The binder covered a patch on an archaeal adenylate kinase where helices, strands and loops meet, and where charged side chains lie near hydrophobic ones. It was a nanobody, numbered here sequentially along its chain, as is the target. Every structure and every change in binding was predicted by computation, and none was confirmed by measurement.

Target sequence: MEKILFTGPPGSGKGTQAKLLKKYGYIHLSSGDLIRNSKDSVIVDYRENGGYVKGKFLLDELIFKMLNEEISKFPENSKGYILDGFVRNIKQAKDAKKRRLLDKVFYFIINKNTSIERRMKRKEERTDDKPESMESRLEVYKKETEPILEYLKENFEFYSVDASHTIEEIHKEVKRILKLD

Starting nanobody: DVQLVESGGGLVQPGGSLRLSCAYSGSTSSIDRMDWYRQAPGKERELVAGIYWGYRGRADSTNYADSVKGRFTISRDSAKNTVYLQMNSLKPEDTAVYYCNARVITGFLVDYYWGQGTQVTVSS

Predicted complex (target, then binder):
Amino acid sequence: MEKILFTGPPGSGKGTQAKLLKKYGYIHLSSGDLIRNSKDSVIVDYRENGGYVKGKFLLDELIFKMLNEEISKFPENSKGYILDGFVRNIKQAKDAKKRRLLDKVFYFIINKNTSIERRMKRKEERTDDKPESMESRLEVYKKETEPILEYLKENFEFYSVDASHTIEEIHKEVKRILKLD
Amino acid sequence: DVQLVESGGGLVQPGGSLRLSCAYSGSTSSIDRMDWYRQAPGKERELVAGIYWGYRGRADSTNYADSVKGRFTISRDSAKNTVYLQMNSLKPEDTAVYYCNARVITGFLVDYYWGQGTQVTVSS
Repeated sequence: MEKILFTGPPGSGKGTQAKLLKKYGYIHLSSGDLIRNSKDSVIVDYRENGGYVKGKFLLDELIFKMLNEEISKFPENSKGYILDGFVRNIKQAKDAKKRRLLDKVFYFIINKNTSIERRMKRKEERTDDKPESMESRLEVYKKETEPILEYLKENFEFYSVDASHTIEEIHKEVKRILKLD
Repeated sequence: DVQLVESGGGLVQPGGSLRLSCAYSGSTSSIDRMDWYRQAPGKERELVAGIYWGYRGRADSTNYADSVKGRFTISRDSAKNTVYLQMNSLKPEDTAVYYCNARVITGFLVDYYWGQGTQVTVSS
């Protein structure tokens, strides 16, 4: 079973790329989807109180529990899984290594023109209570995620993927790295 | 911000060998990958071989176009700031201008730098 993390700035298209791999037997695990769709009473209460991170320990334990439950449902012939929206700080990266949750990391990078274009076209993508600008979300990503990239490079197979190309071209590059036809 | 200078092109007979060099300089610490591309007359530029920098003691990773696998080898010498393309068993269809390319990553942003190219001609 291959254990894959997709990471990159918001608007990099990593969720789209993860979904394209389903036909090859990879299961896409989105943290947002898991939280959004959970019927667990603790997670429902967390979701309805608007607090994404009340007590980092509680959030980490909930995410781990949900992830294990989803993995336990995998068909025996599953190729692997792709985590999307996980590993947002150094503690989570160290936990992922300790728990053997990851083997490979795909880091989606973008050029300046693509970053500007995607900011203008994807302003309505909601990750909070208001249509906040993509610039604000990119600043948060830079401050929170870039510091852990050195740890990820040291501890996992690490691949940088230029997400400035078409969806098909990016998918071709991801397939090449995974040695898929 | 990164400068690339190719050398080693020339005229060679079918079955012969050439070694291309790409010397890189400038702000090179953020290079994560270098590639060789080629462009034959009337054709689009195509990837020939790529080399990803191994992170801190890890081995470099390489990839090749199907048309050159087993004949071409990409390598680097970091002490000389140079990437090489060893081309063996050359064929007339390998005739092209060969370009060196460097990929530079700063944070989540990517930039590409190109050399001027070097001509390889495989002819009797």

At the outset, the nanobody's CDR2 loop met the target's helical residues Glu150, Lys153 and Glu154, while CDR3 lay along target Ile109, Ile110 and Asn111. Each candidate was made from, and compared with, the working design, meaning the best nanobody so far.

Gly107Val, applied to CDR3, yielded a far looser predicted binder. The glycine backbone had hydrogen-bonded to target Tyr107, whereas the valine variant found no reliable placement. A branched side chain may have crowded the site or restricted the loop's backbone.

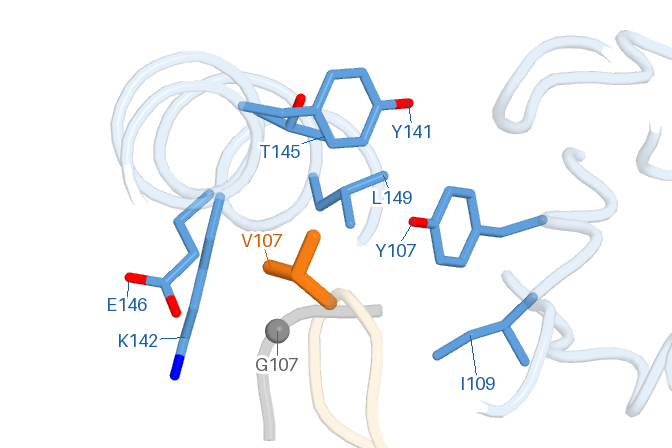
Gly107Val near target Tyr107 and Tyr141, with the old side chain gray, the new one orange and target residues blue. These views use one predicted model apiece and draw its polar contacts as dashes; a bond that most other predictions lack is treated as absent in the text.

The Arg58Ile variant, modelled with the target, was seemingly a weaker binder. This CDR2 arginine had hydrogen-bonded to the backbone of target Lys153 and Glu154. Isoleucine, which has no side-chain donor, made no lasting contact.

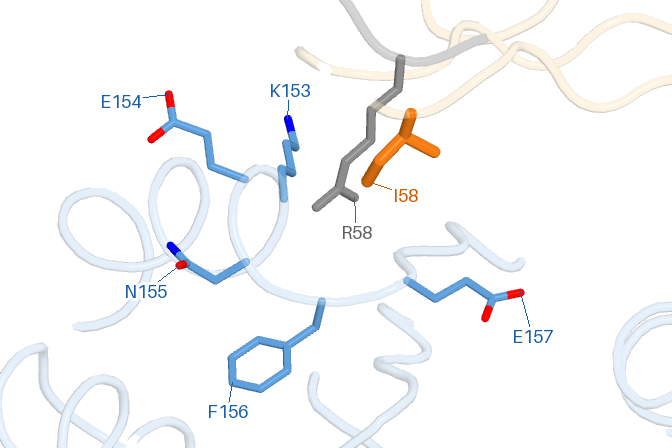
Arg58Ile beside target Lys153 and Glu154.

With Phe108Met in CDR3, the predicted complex seemed more tightly bound. Phenylalanine had rested against target Pro9, Ile110, Leu138 and Tyr141, while methionine only brushed the area. The nanobody shifted, losing some contacts but bringing its Leu47 against target Arg176 and its Tyr52 against target Tyr159 and Ile177. The benefit probably came from this repositioning, and the candidate became the working design.

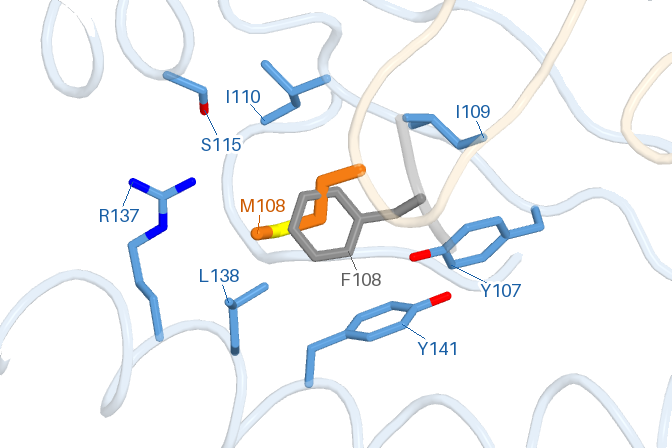
Phe108Met among target Ile110, Leu138 and Tyr141.

Arg103Leu and Val110Met, applied together to CDR3, yielded a much looser predicted binder. Leucine gave up arginine's salt bridge to target Glu173 and its hydrogen bond to the backbone of target Ser160. Methionine kept valine's packing but lost the backbone hydrogen bond to target Asn111. The pose also moved, and neither mutation could be blamed alone.

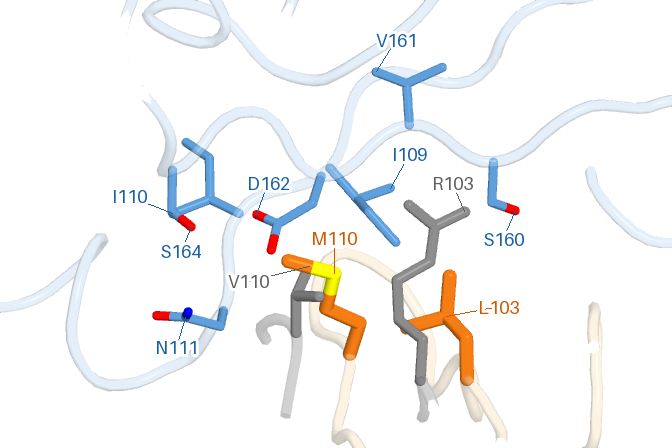
Arg103Leu and Val110Met near target Ile109, Asn111 and Ser160.

The variant with Asp32Phe in CDR1 and Tyr55Leu in CDR2 was modelled as a far weaker binder, with no dependable pose. Aspartate had merely grazed target Ser160, but tyrosine had hydrogen-bonded to target Glu150 and lain against Lys153 and Glu154. Either the added bulk or the missing ring could have been responsible.

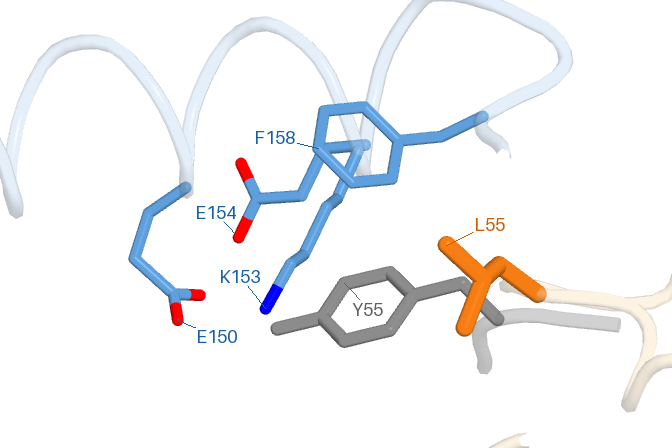
Tyr55Leu, laid onto the earlier pose, by target Glu150, Lys153 and Glu154.

With Tyr55Asn and Met108Ile, the predicted complex seemed much more loosely bound, and its arrangement was uncertain. Asparagine offered no broad ring to cover the target helix, and isoleucine put a stiff branch where methionine had lightly touched target Ile110 and Tyr141. Their effects could not be separated.

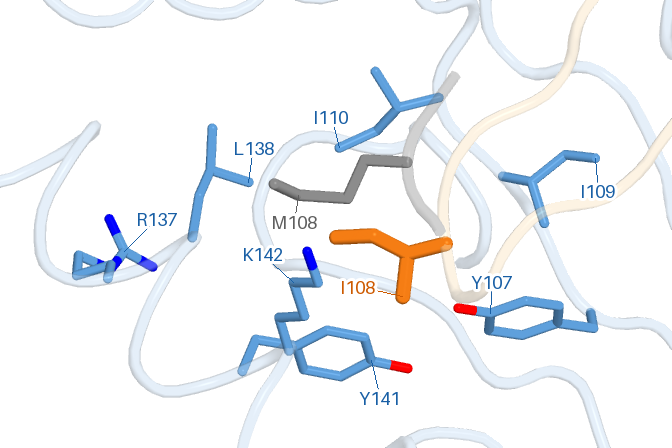
Met108Ile near target Ile110, Leu138 and Tyr141.

Asp32Tyr and Arg33Gly, applied to CDR1, yielded a far looser predicted binder that could not be reliably placed. Glycine removed the salt bridge to target Glu173, while tyrosine added a ring near target Ser160. The combination may have disturbed the loop's shape as well.

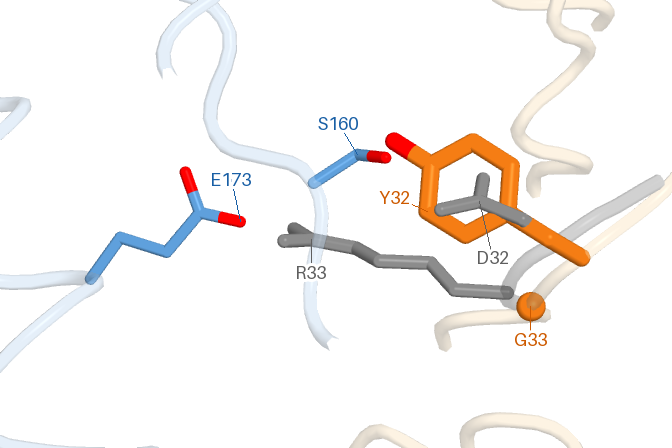
Asp32Tyr and Arg33Gly, laid onto the earlier pose, near target Ser160 and Glu173.

The Tyr112Arg variant, modelled with the target, was seemingly a much weaker binder. This CDR3 tyrosine had hydrogen-bonded to target Asp162 and His165. Arginine could in principle pair with aspartate, yet no trustworthy pose emerged, suggesting that tyrosine's shape mattered more than a complementary charge.

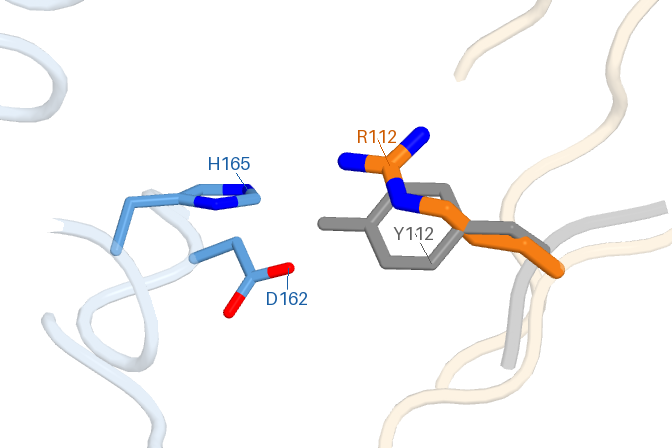
Tyr112Arg facing target Asp162 and His165.

With Tyr55Phe and Arg58His, the predicted complex seemed about as tightly bound, and the working design stayed unchanged. Phenylalanine lost the hydrogen bond to target Glu150 but still covered Lys153 and Glu154. Histidine donated to the backbone of both those residues, where arginine had reached only Glu154. A ring and a donor apparently sufficed.

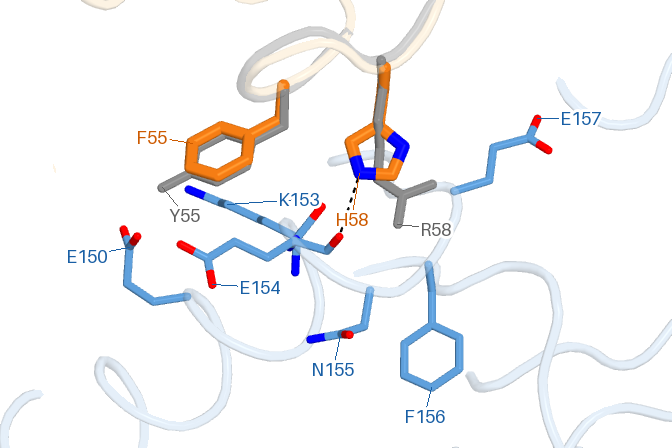
Tyr55Phe and Arg58His around target Glu150, Lys153 and Glu154.

Ser30Gly, Arg33Lys and Arg56Lys, applied together, yielded a tighter predicted binder. In CDR2, Lys56 formed salt bridges with target Glu150 and Glu154, where arginine had reached only Glu154, and the nanobody's Tyr55 gained packing on Glu150. Position 30 made no stable contact before or after, and Lys33 lost the bridge to target Glu173 and sat near the like-charged Arg176. The extra bridge from Lys56 was a plausible but unisolated cause, and all three mutations entered the working design.

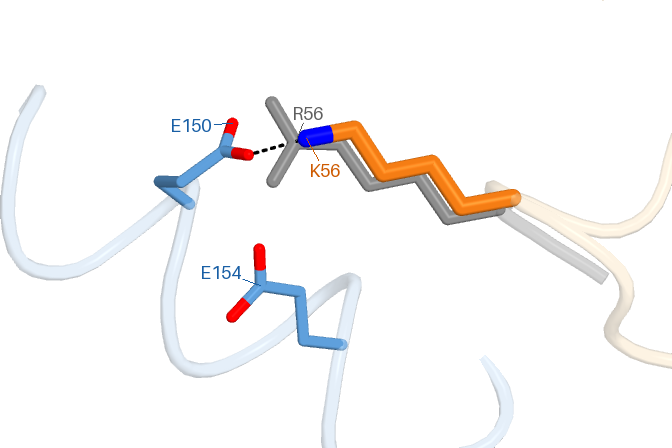
Arg56Lys beside target Glu150 and Glu154.

The variant with Lys56Asn and Tyr112Pro was modelled as a far weaker binder, without a settled pose. Neutral asparagine could not form salt bridges with the two target glutamates, and proline lacked tyrosine's hydroxyl for target Asp162 and His165. Both ends of the interface were probably undermined.

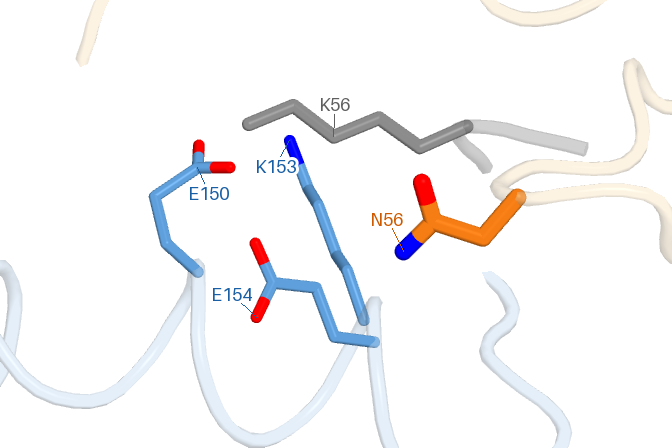
Lys56Asn near target Glu150 and Glu154.

With Tyr55Trp and Leu109Ile, the predicted complex seemed about as tightly bound, so neither was kept. Tryptophan lost contact with target Glu150 but still lay on Lys153 and Glu154, again suggesting that an aromatic face was what counted. In CDR3, isoleucine, like leucine, only skimmed the target loop around Lys112.

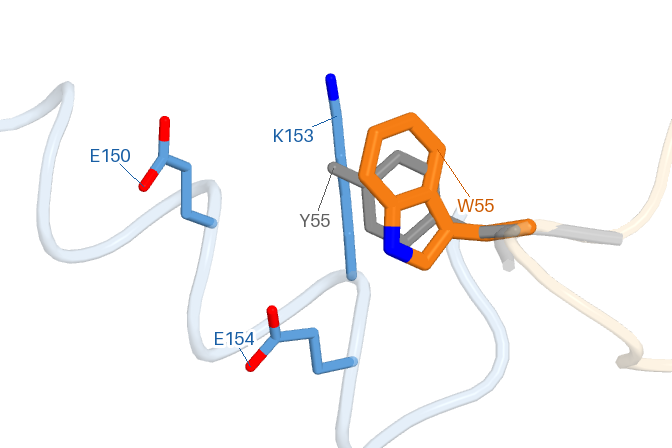
Tyr55Trp by target Glu150, Lys153 and Glu154.

Met108Asp, Val110Pro and Tyr112Ser, applied to CDR3, yielded a much looser predicted binder with no credible pose. Methionine had shared a backbone hydrogen bond with target Lys112, and aspartate brought charge into partly hydrophobic surroundings. Proline lacked the backbone NH with which valine may have bonded to target Asn111, and serine was probably too short to reach target Asp162 and His165.

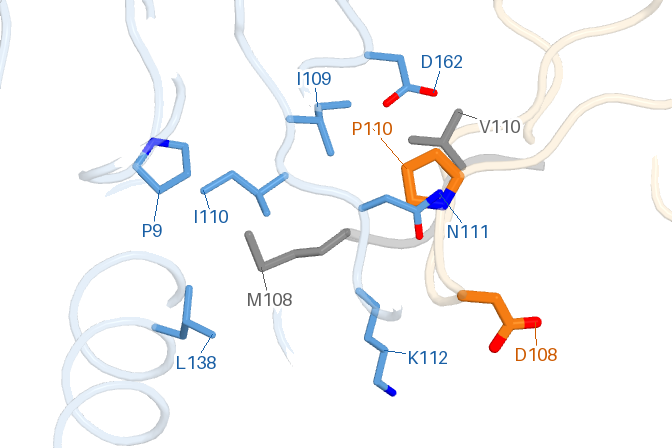
Met108Asp and Val110Pro, laid onto the earlier pose, along target Ile109, Asn111 and Lys112.

The variant with Arg58Lys and Arg103Asp was modelled as a far weaker binder, and its placement was unresolved. Lysine kept the charge but lacked arginine's flat tip, which could explain the earlier packing on target Phe156. Aspartate replaced the salt-bridge partner of target Glu173 with a like charge, arguably the harsher change.

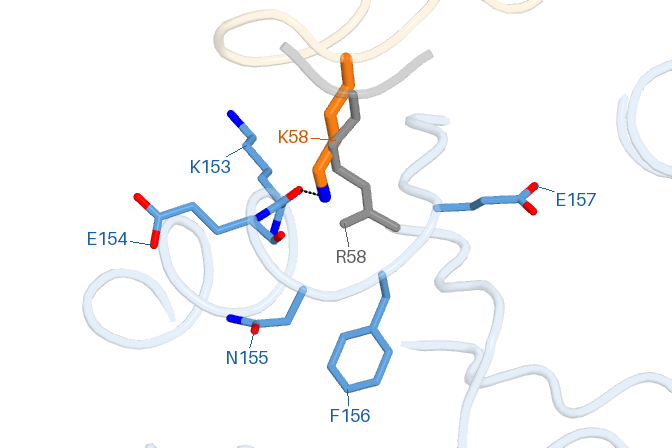
Arg58Lys near target Glu154 and Phe156.

With Tyr55Arg, Met108Phe and Val110Leu, the predicted complex seemed far more loosely bound. Arg55 paired with target Glu150 but approached the positive Lys153, and the nanobody's Lys56 lost both salt bridges, perhaps through competition. Phe108 moved against target Tyr107, Lys142 and Leu149, giving up the backbone bond to Lys112, while Leu110 lost the one to target Asn111.

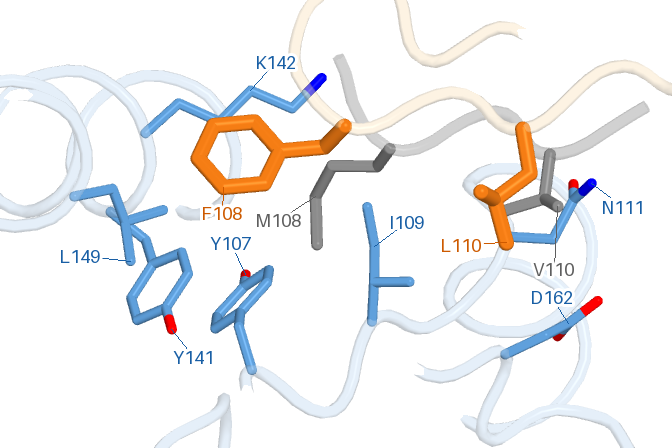
Met108Phe and Val110Leu near target Tyr107, Ile109 and Leu149.

Tyr52His and Tyr112Phe, applied together, yielded a far looser predicted binder of uncertain orientation. In CDR2, Tyr52 had rested on target Tyr159 and Ile177 and hydrogen-bonded to Glu173, a span histidine may be too small to cover. Phe112 kept the ring but lacked the hydroxyl for target Asp162 and His165.

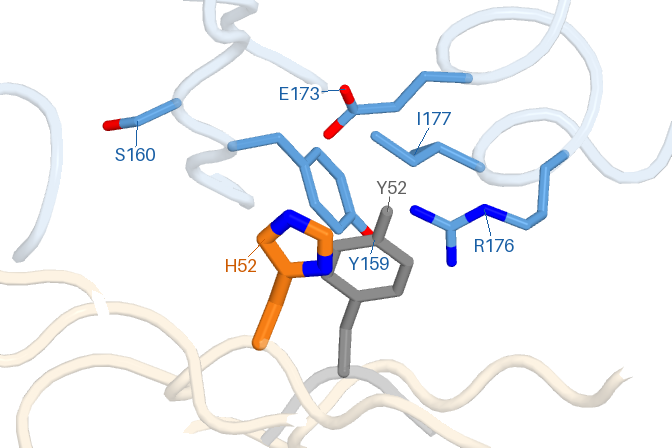
Tyr52His among target Tyr159, Glu173 and Ile177.

The variant with Trp53Phe and Leu109Tyr, modelled with the target, was seemingly a stronger binder. Neither ring at CDR2 position 53 held a contact, but Tyr109 settled against target Lys112 and Asn113, on a loop leucine had only brushed. That packing was the likelier cause, though it was not tested alone, and both mutations were kept.

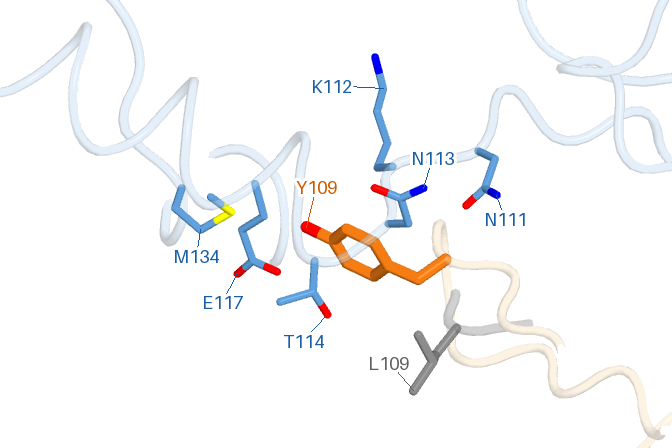
Leu109Tyr beside target Asn111, Lys112 and Asn113.

This candidate was the best overall, with a confidently modelled interface and far tighter predicted binding than the start. It carried Ser30Gly, Arg33Lys, Trp53Phe, Arg56Lys, Phe108Met and Leu109Tyr.

Final nanobody: DVQLVESGGGLVQPGGSLRLSCAYSGSTSGIDKMDWYRQAPGKERELVAGIYFGYKGRADSTNYADSVKGRFTISRDSAKNTVYLQMNSLKPEDTAVYYCNARVITGMYVDYYWGQGTQVTVSS

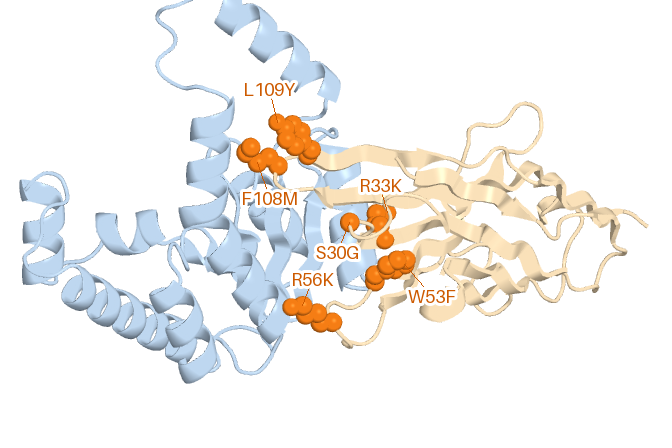
The whole final complex, with the target pale blue, the nanobody pale orange and side chains that differ from the start as orange spheres.

Along the target helix bearing Glu150 and Glu154, the predictions favored an aromatic ring at nanobody position 55, a positive side chain at 56, and a donor such as arginine or histidine at 58. Around target Glu173, they favored keeping the nanobody's Tyr52 and Arg103. In CDR3 they favored glycine at 107, flexible methionine at 108, tyrosine at 109 against the target loop, compact valine at 110, and tyrosine at 112 for target Asp162 and His165.

Isolated mutations argued against valine at 107, isoleucine at 58 and arginine at 112. More tentatively, since these changes came in combinations, the predictions disfavored rings at 32, non-aromatic residues at 55, prolines at 110 and 112, and a negative charge facing target Glu173.